# Designing a nanobody against a DUF5659 domain-containing protein

The target is a DUF5659 domain-containing protein from Bacteria candidate phyla; the binder is a nanobody. Residues are numbered sequentially along each chain as shown.

Target sequence: MTITMKQQELNTDYYLTSDLAIATALSLWQPIEEINKSNPRKAVFVFKKNKQLNELVEAYFRNELTVSPQTYFNQLRTIKSRLYSEDQT

Starting binder sequence: EVQLQASGGGLVQPGGSLRLSCAASGIDIGDYIMSWYRQAPGKQREVVATILFSGSTKYQDSVEGRFTISRDMAKNTVYLQMNSLKPEDTAVYFCNALRYSRGIEEYWGQGTQVTVSS

Structure prediction before any mutation:
């Protein structure tokens, strides 16, 4: 059973993941609603579920999601910057 | 054992107000995304209001401006203040707790009936 099927089958409106790779990919299309850093070794990314998000998650786990390498890398750097800047309030 | 005890439902006239409470035990609500859902007869359950880990709030369009979700960390309780109630708000209301740790953790409370009728 894949992570995608479990979370899509839950009666909740949010998709949560601690996987930076999928979080970066999803964030190219959908905003990260929140990053929870209560565990400093394991940030949790919060996305609002919608039709597009569900399709992206399914494509990711079926190894069918494609992204531009440069776009993905730049977004990864942006997300890492957000992880550190939220500590600067 | 985790329990989410929802209360505060009832019968109210259109334009009236109710305040729902979801008292939690076995978890600290500050570690969870807390939501109120509702389910009307013959309809699918839908999210009404959510309070995220940070305390940031989100609302379904049809209730925004009328409903307010809040939490009291000292009482470990989540609230839904419902104002300007309409017959369309008639439903069973459920509270939900969600987080990710070793995997998804999800808990549901028992429902409380809200009926808006003249």

Every structure, contact and binding outcome below is a computed prediction, and none has been tested in the laboratory.

## 1. Phe53 to Leu, Ser101 to Phe, Glu106 to Asp

In the variant with Phe53 to Leu (CDR2), Ser101 to Phe and Glu106 to Asp (both CDR3), the bond with the target was predicted to be weaker than in the parent, the best design so far. The parent stayed in place. Phe53 had packed against the target's Leu16, Glu34, Asn36 and Val46; Leu53 kept only Glu34 and Asn36. Ser101 lost its backbone hydrogen bond to the target's Lys42, and residue 106 moved from Thr12 to Asn11. The smaller Leu53 probably filled less of the surface, but the three substitutions cannot be separated.

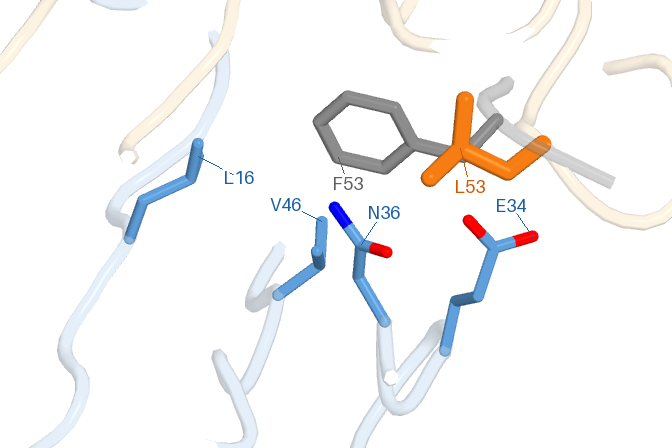
Close-up of Phe53 to Leu, with the old side chain gray, the new one orange, and the target's Leu16, Glu34, Asn36 and Val46 blue. The close-ups each come from a single predicted structure, whose polar contacts are dashed; the text follows the consensus of the predictions, so the two can differ.

## 2. Leu98 to Phe, Arg99 to Lys, Ile104 to Val

Together, the CDR3 substitutions Leu98 to Phe, Arg99 to Lys and Ile104 to Val seemed to diminish predicted affinity, and by a large margin. They were dropped. In the parent, Leu98 packed on the target's Thr12 and Leu16, Ile104 packed on Gln7 and Leu10, and Arg99 only grazed Leu16. The model could not place the variant with confidence, so its new contacts cannot be read and no single substitution can be blamed.

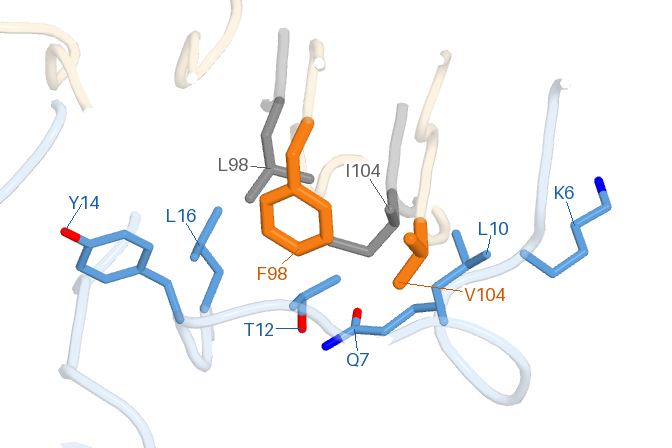
Close-up of Leu98 to Phe and Ile104 to Val, near the target's Gln7, Leu10, Thr12 and Leu16.

## 3. Lys58 to Arg, Arg102 to Asp

Binding verdict for Lys58 to Arg (CDR2) and Arg102 to Asp (CDR3) in the binder: improved, by prediction. The pair was carried forward as the new parent. Arg58 kept the salt bridge that Lys58 had made with the target's Glu33. Residue 102 remained at the edge of the target's Lys42, but its charge was now opposite to that lysine rather than alike, which may have helped. Ile104 also gained packing on Leu16. How much each substitution contributed is unknown.

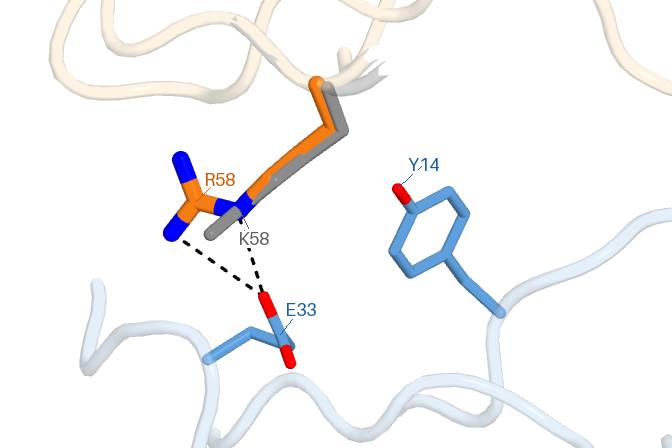
Close-up of Lys58 to Arg, with the target's Tyr14 and Glu33.

## 4. Leu98 to Tyr

Leu98 to Tyr, in CDR3, may render the binder less potent than the parent at binding the target, according to the model. The parent kept its leucine. On paper the tyrosine did more: it packed on the target's Thr12, Tyr14 and Leu16 and added a side-chain hydrogen bond to the backbone of Tyr14. Meanwhile Ile104 lost its packing on Leu16, and Glu106 lost its packing on Thr12. Those losses may have outweighed the local gains, though the contacts alone do not settle it.

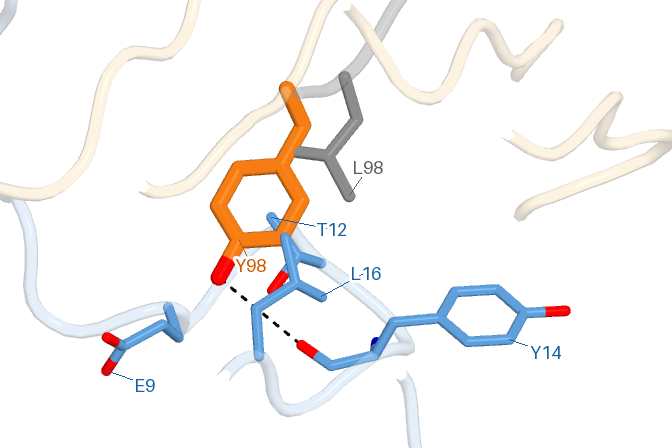
Close-up of Leu98 to Tyr, with the target's Glu9, Thr12, Tyr14 and Leu16.

## 5. Tyr100 to Leu

Given Tyr100 to Leu in CDR3, the model would expect improved binding, and this substitution was carried forward into the parent. Both side chains packed on the same target residues: Leu16, Thr17, Ser18 and Val44. Ile104 even lost its packing on Leu16, so a count of contacts does not explain the gain. A plausible reading is that a compact, wholly nonpolar side chain suited the surface around Leu16 and Val44 better than a larger one carrying a hydroxyl.

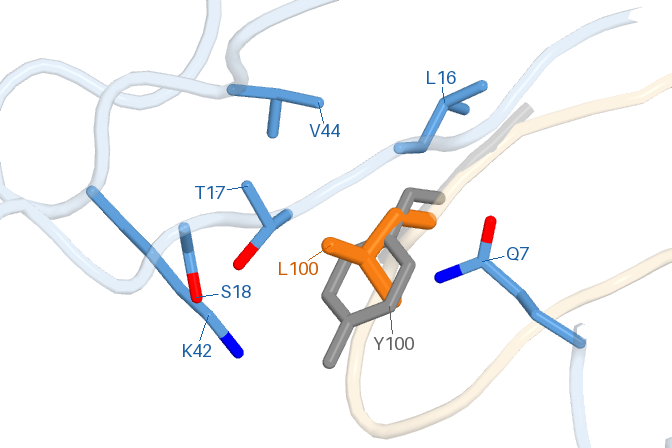
Close-up of Tyr100 to Leu, with the target's Leu16, Thr17, Ser18 and Val44 among the residues drawn.

## 6. Leu98 to Lys, Glu106 to Leu

With Leu98 to Lys and Glu106 to Leu, both in CDR3, predicted binding worsened, and the parent was unchanged. Lys98 formed a salt bridge with the target's Glu9 and hydrogen bonds to Thr12 and the backbone of Tyr14, but it also sat near the like-charged Lys49. Leu106 left Leu10 and Thr12 for Gln8 and Glu9. The whole pose shifted, and Leu100 lost its packing on Leu16. The new polar contacts apparently did not repay that disruption, whose source could be either substitution.

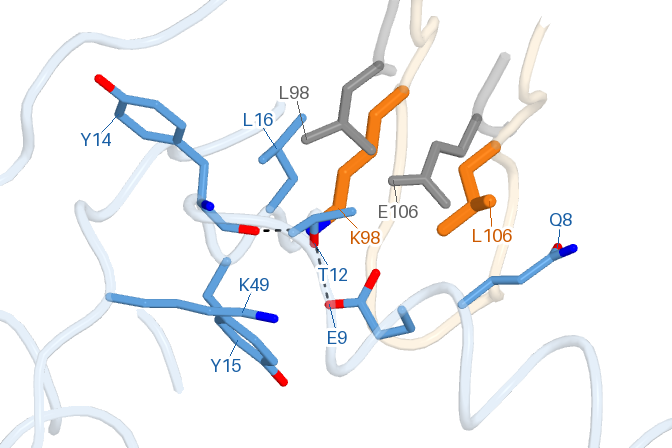
Close-up of Leu98 to Lys and Glu106 to Leu, with the target's Gln8, Glu9, Thr12, Tyr14, Leu16 and Lys49 among the residues drawn.

## 7. Ile33 to Asn, Phe53 to Tyr, Leu100 to Gln

In the variant with Ile33 to Asn (CDR1), Phe53 to Tyr (CDR2) and Leu100 to Gln (CDR3), the bond with the target was predicted to be far weaker than in the parent, which was retained. All three positions had rested on nonpolar target residues: Ile33 on Leu16 and Val46, Phe53 on the same two plus Glu34 and Asn36, and Leu100 on Leu16 and Val44 among others. Adding polar groups at all three may have undermined that nonpolar contact, but the variant had no reliable pose to confirm it.

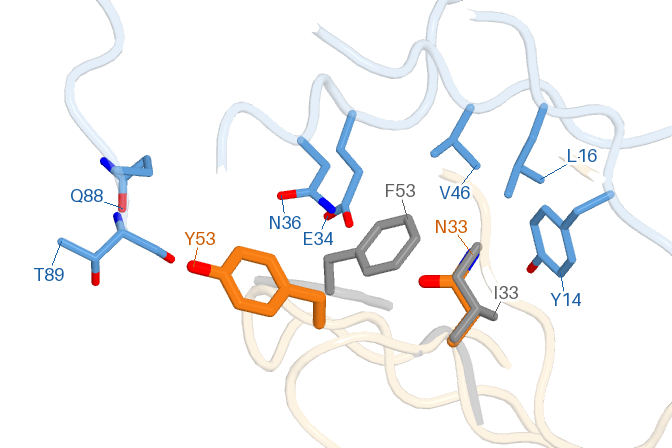
Close-up of Ile33 to Asn and Phe53 to Tyr, laid onto the earlier design's pose, with the target's Leu16, Glu34, Asn36 and Val46 among the residues drawn.

## 8. Phe53 to Ser, Gly103 to Leu

Phe53 to Ser in CDR2 and Gly103 to Leu in CDR3 seemed to diminish predicted affinity, so neither was kept. Ser53 held the backbone hydrogen bond to the target's Glu34 and added side-chain hydrogen bonds to Glu34 and Asn36. It gave up the packing of Phe53 on Leu16 and Val46, however, and such a small polar side chain could hardly replace it. Leu103 merely brushed Ile3, where Gly103 had made no steady contact. The loss may belong to either substitution or both.

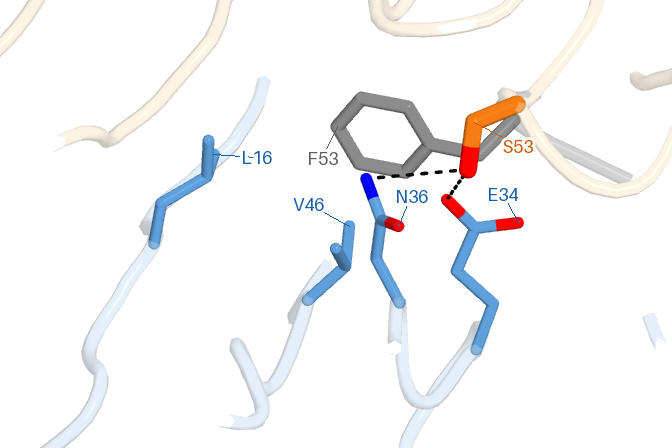
Close-up of Phe53 to Ser, with the target's Leu16, Glu34, Asn36 and Val46.

## 9. Leu98 to Tyr, Leu100 to Asp

Binding verdict for Leu98 to Tyr and Leu100 to Asp in the binder's CDR3: predicted to be much worsened, and the parent stood. Tyr98 packed on the target's Thr12 and Leu16, just as Leu98 had. Asp100 kept only Leu16, losing Thr17, Ser18 and Val44. A charged side chain is a poor partner for nonpolar Leu16 and Val44, which probably contributed. New polar contacts elsewhere, including a salt bridge from Asp102 to Lys42, did not rescue the variant.

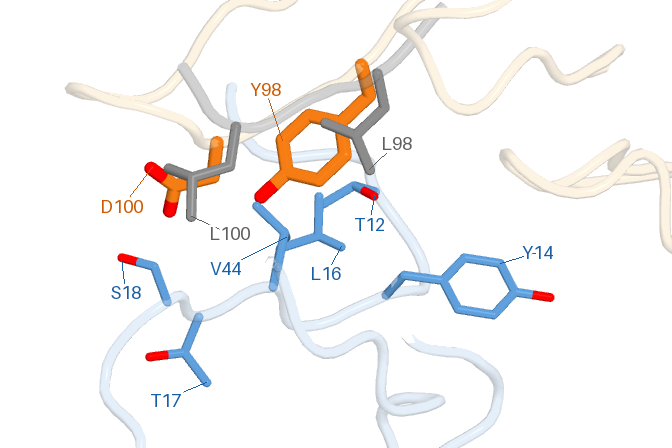
Close-up of Leu98 to Tyr and Leu100 to Asp, with the target's Thr12, Leu16, Thr17, Ser18 and Val44 among the residues drawn.

## 10. Leu100 to Val

Leu100 to Val in CDR3 may render the binder less potent than the parent at binding the target, the model suggested, and leucine was retained. Val100 still packed on the target's Leu16 but no longer on Thr17, Ser18 or Val44. Since this was the only substitution, the predicted loss belongs to it. The shorter side chain probably covered too little of the surface, even though Ile104 gained packing on Ile3.

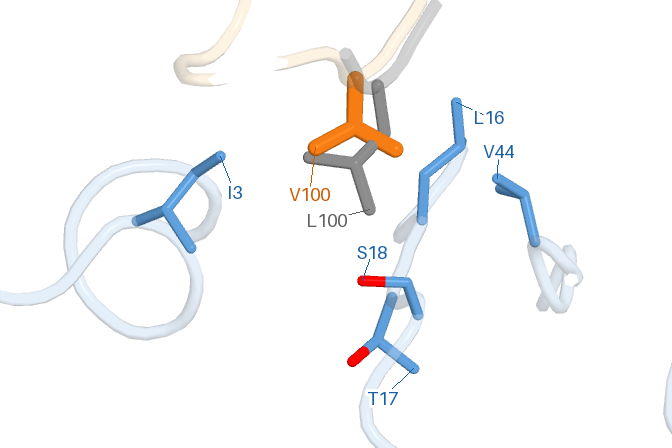
Close-up of Leu100 to Val, with the target's Ile3, Leu16, Thr17, Ser18 and Val44.

## 11. Ile33 to Thr, Glu105 to Met, Glu106 to Ala

Given Ile33 to Thr in CDR1 with Glu105 to Met and Glu106 to Ala in CDR3, the model would expect greatly diminished binding. None was carried forward. Ile33 had packed on the target's Leu16 and Val46, and Glu106 on Leu10 and Thr12, while Glu105 had no steady contact. Thr33 is smaller and more polar than isoleucine, a likely handicap beside Leu16 and Val46. With no trustworthy pose for the variant, the cause remains open.

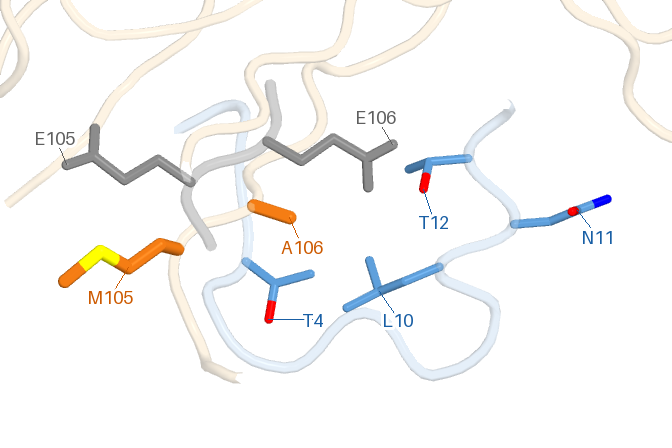
Close-up of Glu105 to Met and Glu106 to Ala, with the target's Thr4, Leu10, Asn11 and Thr12.

## 12. Phe53 to Leu, Asn96 to Phe, Leu100 to Arg

With Phe53 to Leu in CDR2 and Asn96 to Phe and Leu100 to Arg in CDR3, predicted binding worsened sharply, leaving the parent as it was. Phe53 and Leu100 had both packed on the target's Leu16, reaching Val46 and Val44 respectively; Asn96 had only skimmed Thr12. Arg100 would bring a positive charge to a largely nonpolar contact, a probable liability. The model again offered no dependable pose, so the shares of the three substitutions are unknown.

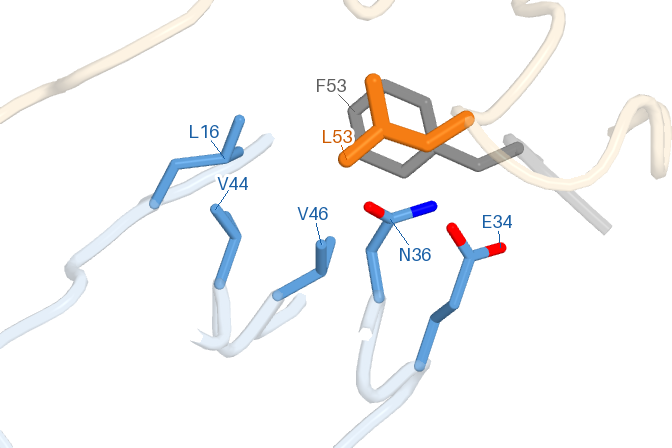
Close-up of Phe53 to Leu, with the target's Leu16, Glu34, Asn36, Val44 and Val46.

## 13. Leu100 to Tyr, Ile104 to Glu, Glu106 to Asp

In the variant with Leu100 to Tyr, Ile104 to Glu and Glu106 to Asp, all in CDR3, the bond with the target was predicted to be weaker than in the parent, which was kept. Tyr100 packed on the target's Lys42 and Val44 but left Leu16, Thr17 and Ser18. Glu104 lost the packing of Ile104 on Gln7 and Leu10, plausibly because a charged side chain suits Leu10 poorly. The pose shifted too, so the effects are entangled.

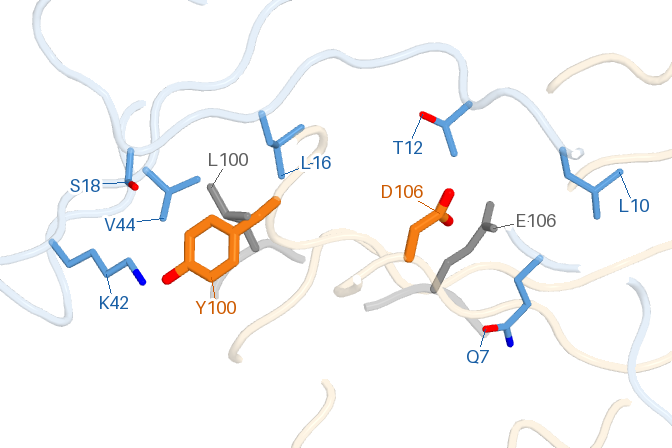
Close-up of Leu100 to Tyr and Glu106 to Asp, with the target's Leu10, Thr12, Leu16, Lys42 and Val44 among the residues drawn.

## 14. Leu100 to Tyr, Ile104 to Glu

Leu100 to Tyr and Ile104 to Glu in CDR3, this time with Glu106 left alone, seemed to diminish predicted affinity by a large margin. The parent remained. Tyr100 again packed on the target's Lys42 and Val44, while Glu104 now formed a salt bridge with Lys6. That bridge evidently did not compensate for the lost nonpolar packing. The previous step, which also had Asp106, lost less, hinting that Asp106 softened the damage in this particular setting.

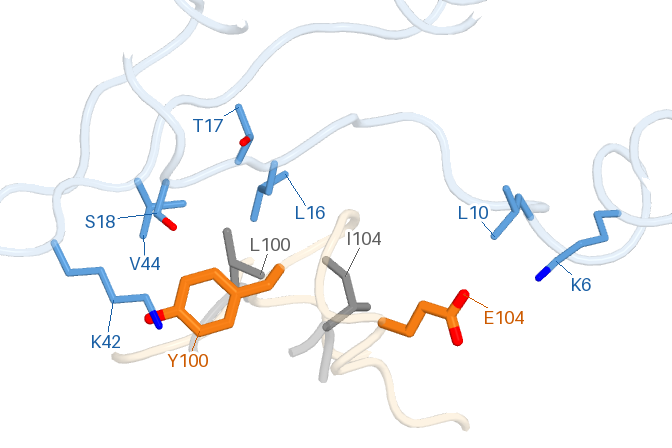
Close-up of Leu100 to Tyr and Ile104 to Glu, with the target's Lys6, Leu10, Leu16, Lys42 and Val44 among the residues drawn.

## 15. Arg99 to Thr

Binding verdict for Arg99 to Thr in the binder's CDR3: steady, by prediction. The parent nevertheless kept its arginine. Both the long, charged arginine and the short, polar threonine made only marginal contact with the target's Leu16. With so little at stake at this position, it is unsurprising that the exchange made about no difference.

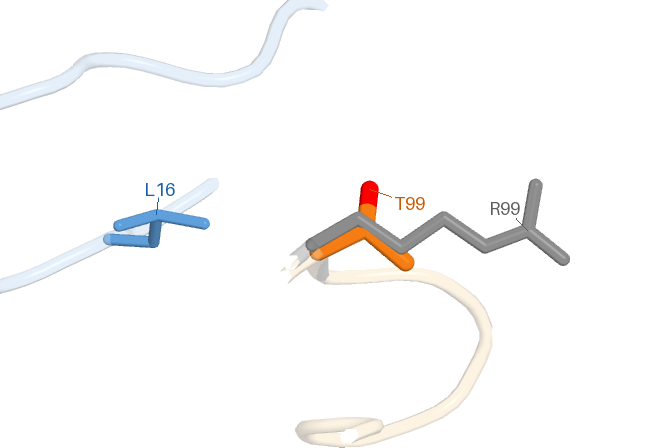
Close-up of Arg99 to Thr, with the target's Leu16.

## 16. Tyr107 to Pro

Tyr107 to Pro, late in CDR3, may render the binder less potent than the parent at binding the target, in the model's estimate. Tyrosine was retained. Tyr107 had made only light contact with the target's Met1 and Thr2, and Pro107 made none that was steady. The larger changes lay nearby: the pose shifted, Ile104 lost its packing on Gln7 and Leu10, and Glu106 lost Leu10. Proline's rigidity may have disturbed the loop.

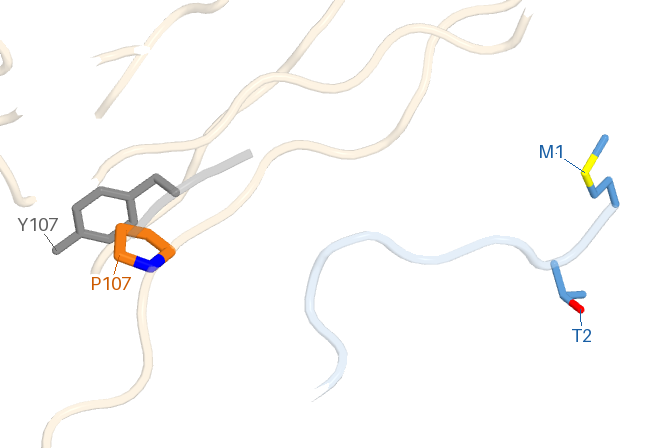
Close-up of Tyr107 to Pro, with the target's Met1 and Thr2.

## 17. Ile29 to Val, Leu52 to Ile, Glu106 to Asn

Given Ile29 to Val (CDR1), Leu52 to Ile (CDR2) and Glu106 to Asn (CDR3), the model would expect improved binding, and all three entered the new parent. Residue 29 had no steady contact before or after. Ile52 packed on the target's Tyr14 and Glu34 as Leu52 had, while Asn106 only grazed Leu10. Framework residues Tyr37 and Arg45 gained hydrogen bonds around Asn11, although Ile33 lost Val46 and Phe53 lost its backbone bond to Glu34. These mixed changes do not show which substitution helped.

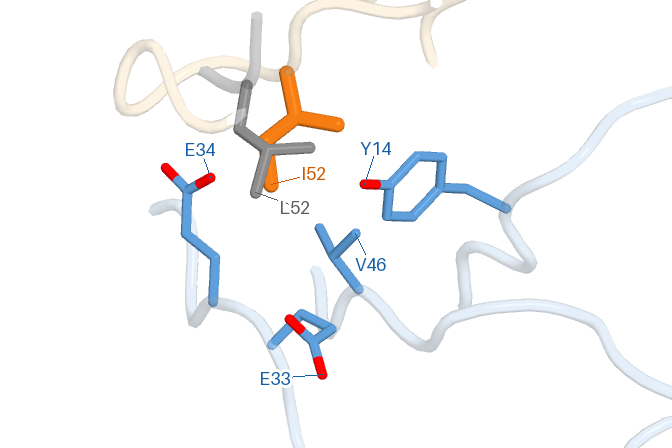
Close-up of Leu52 to Ile, with the target's Tyr14, Glu33, Glu34 and Val46.

## 18. Arg58 to Lys, Asp102 to Glu

With Arg58 to Lys in CDR2 and Asp102 to Glu in CDR3, predicted binding worsened greatly, and the parent was kept. Its Arg58 had made side-chain hydrogen bonds to the backbone of the target's Asp13 and Lys49 and packed on Asp13, Tyr14 and Lys48. Lys58 exchanged all this for a salt bridge with Glu33. Arginine's larger polar group probably served this surface better. Glu102 lost even the faint contacts of Asp102, so the blame may be shared.

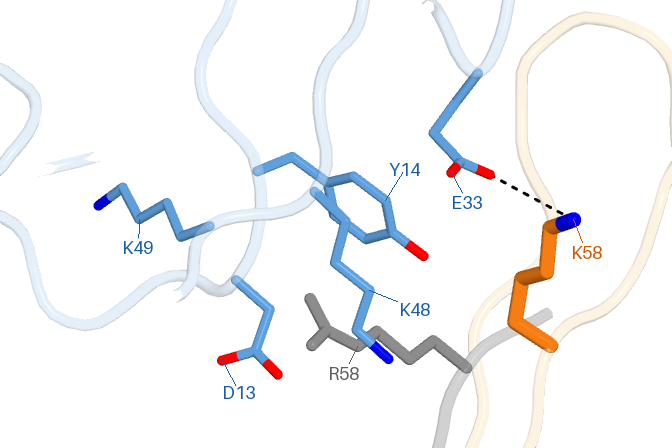
Close-up of Arg58 to Lys, with the target's Asp13, Tyr14, Glu33, Lys48 and Lys49.

## 19. Ser54 to Ala, Thr57 to Arg, Leu100 to Gln

In the variant with Ser54 to Ala and Thr57 to Arg in CDR2 and Leu100 to Gln in CDR3, the bond with the target was predicted to be far weaker than in the parent, which stood unchanged. Ala54 kept the backbone hydrogen bond to the target's Glu34 but, lacking a hydroxyl, lost the side-chain one. Arg57 gave up a faint contact with Tyr14. Gln100 bonded to the backbone of Thr17 yet no longer packed on Ser18 or Val44. The pose shifted, and the effects cannot be divided.

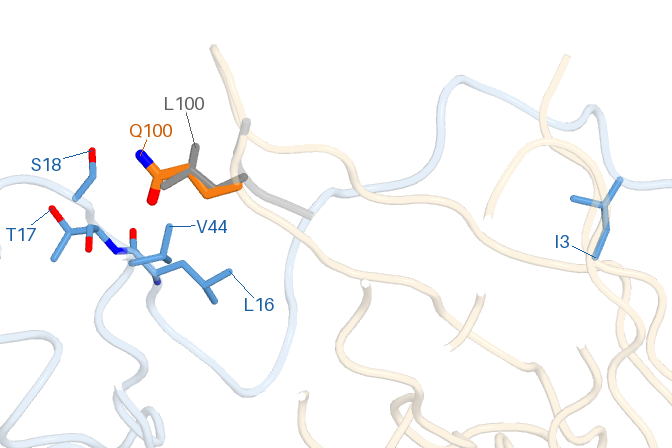
Close-up of Leu100 to Gln, with the target's Ile3, Leu16, Thr17, Ser18 and Val44.

## Overall best design

The best design was the parent formed in step 17, predicted to bind far better than the start. It carries Ile29 to Val, Leu52 to Ile, Lys58 to Arg, Tyr100 to Leu, Arg102 to Asp and Glu106 to Asn.

Final binder sequence: EVQLQASGGGLVQPGGSLRLSCAASGIDVGDYIMSWYRQAPGKQREVVATIIFSGSTRYQDSVEGRFTISRDMAKNTVYLQMNSLKPEDTAVYFCNALRLSDGIENYWGQGTQVTVSS

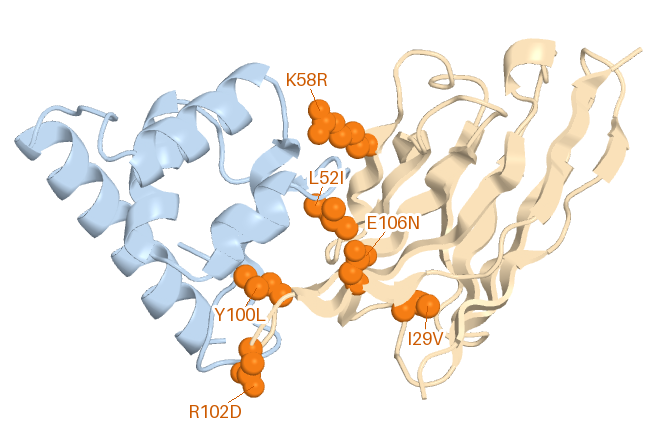
The whole final complex, with the target pale blue, the binder pale orange, and the side chains that differ from the start shown as orange spheres.

## What this target wants from a binder

The predictions favor a nonpolar core flanked by selective polar contacts. Position 100 gave the clearest lesson: leucine did better than tyrosine or valine when each was compared alone, and variants with aspartate, glutamine or arginine there all fell far behind, though always alongside other substitutions. At 98, leucine beat tyrosine in a direct comparison; phenylalanine and lysine appeared only in losing combinations.

Phenylalanine at 53, and isoleucine at 33 and 104, are also favored, more tentatively, because their replacements were never tested alone. Position 52 accommodated either leucine or isoleucine against the target's Tyr14 and Glu34.

Around this core, the predictions favor arginine at 58 facing Asp13 and Lys49, and serine at 54 bonding to Glu34. Aspartate at 102, near Lys42, looks useful, but it was always changed together with 58. Asparagine at 106 arrived in a winning trio and has no separate proof.

What to avoid, on this evidence, is placing charge or extra polarity against Leu16, Val44 and Val46, or trusting a new hydrogen bond or salt bridge to repay lost packing. Proline at 107 is also disfavored, while position 99 seems tolerant.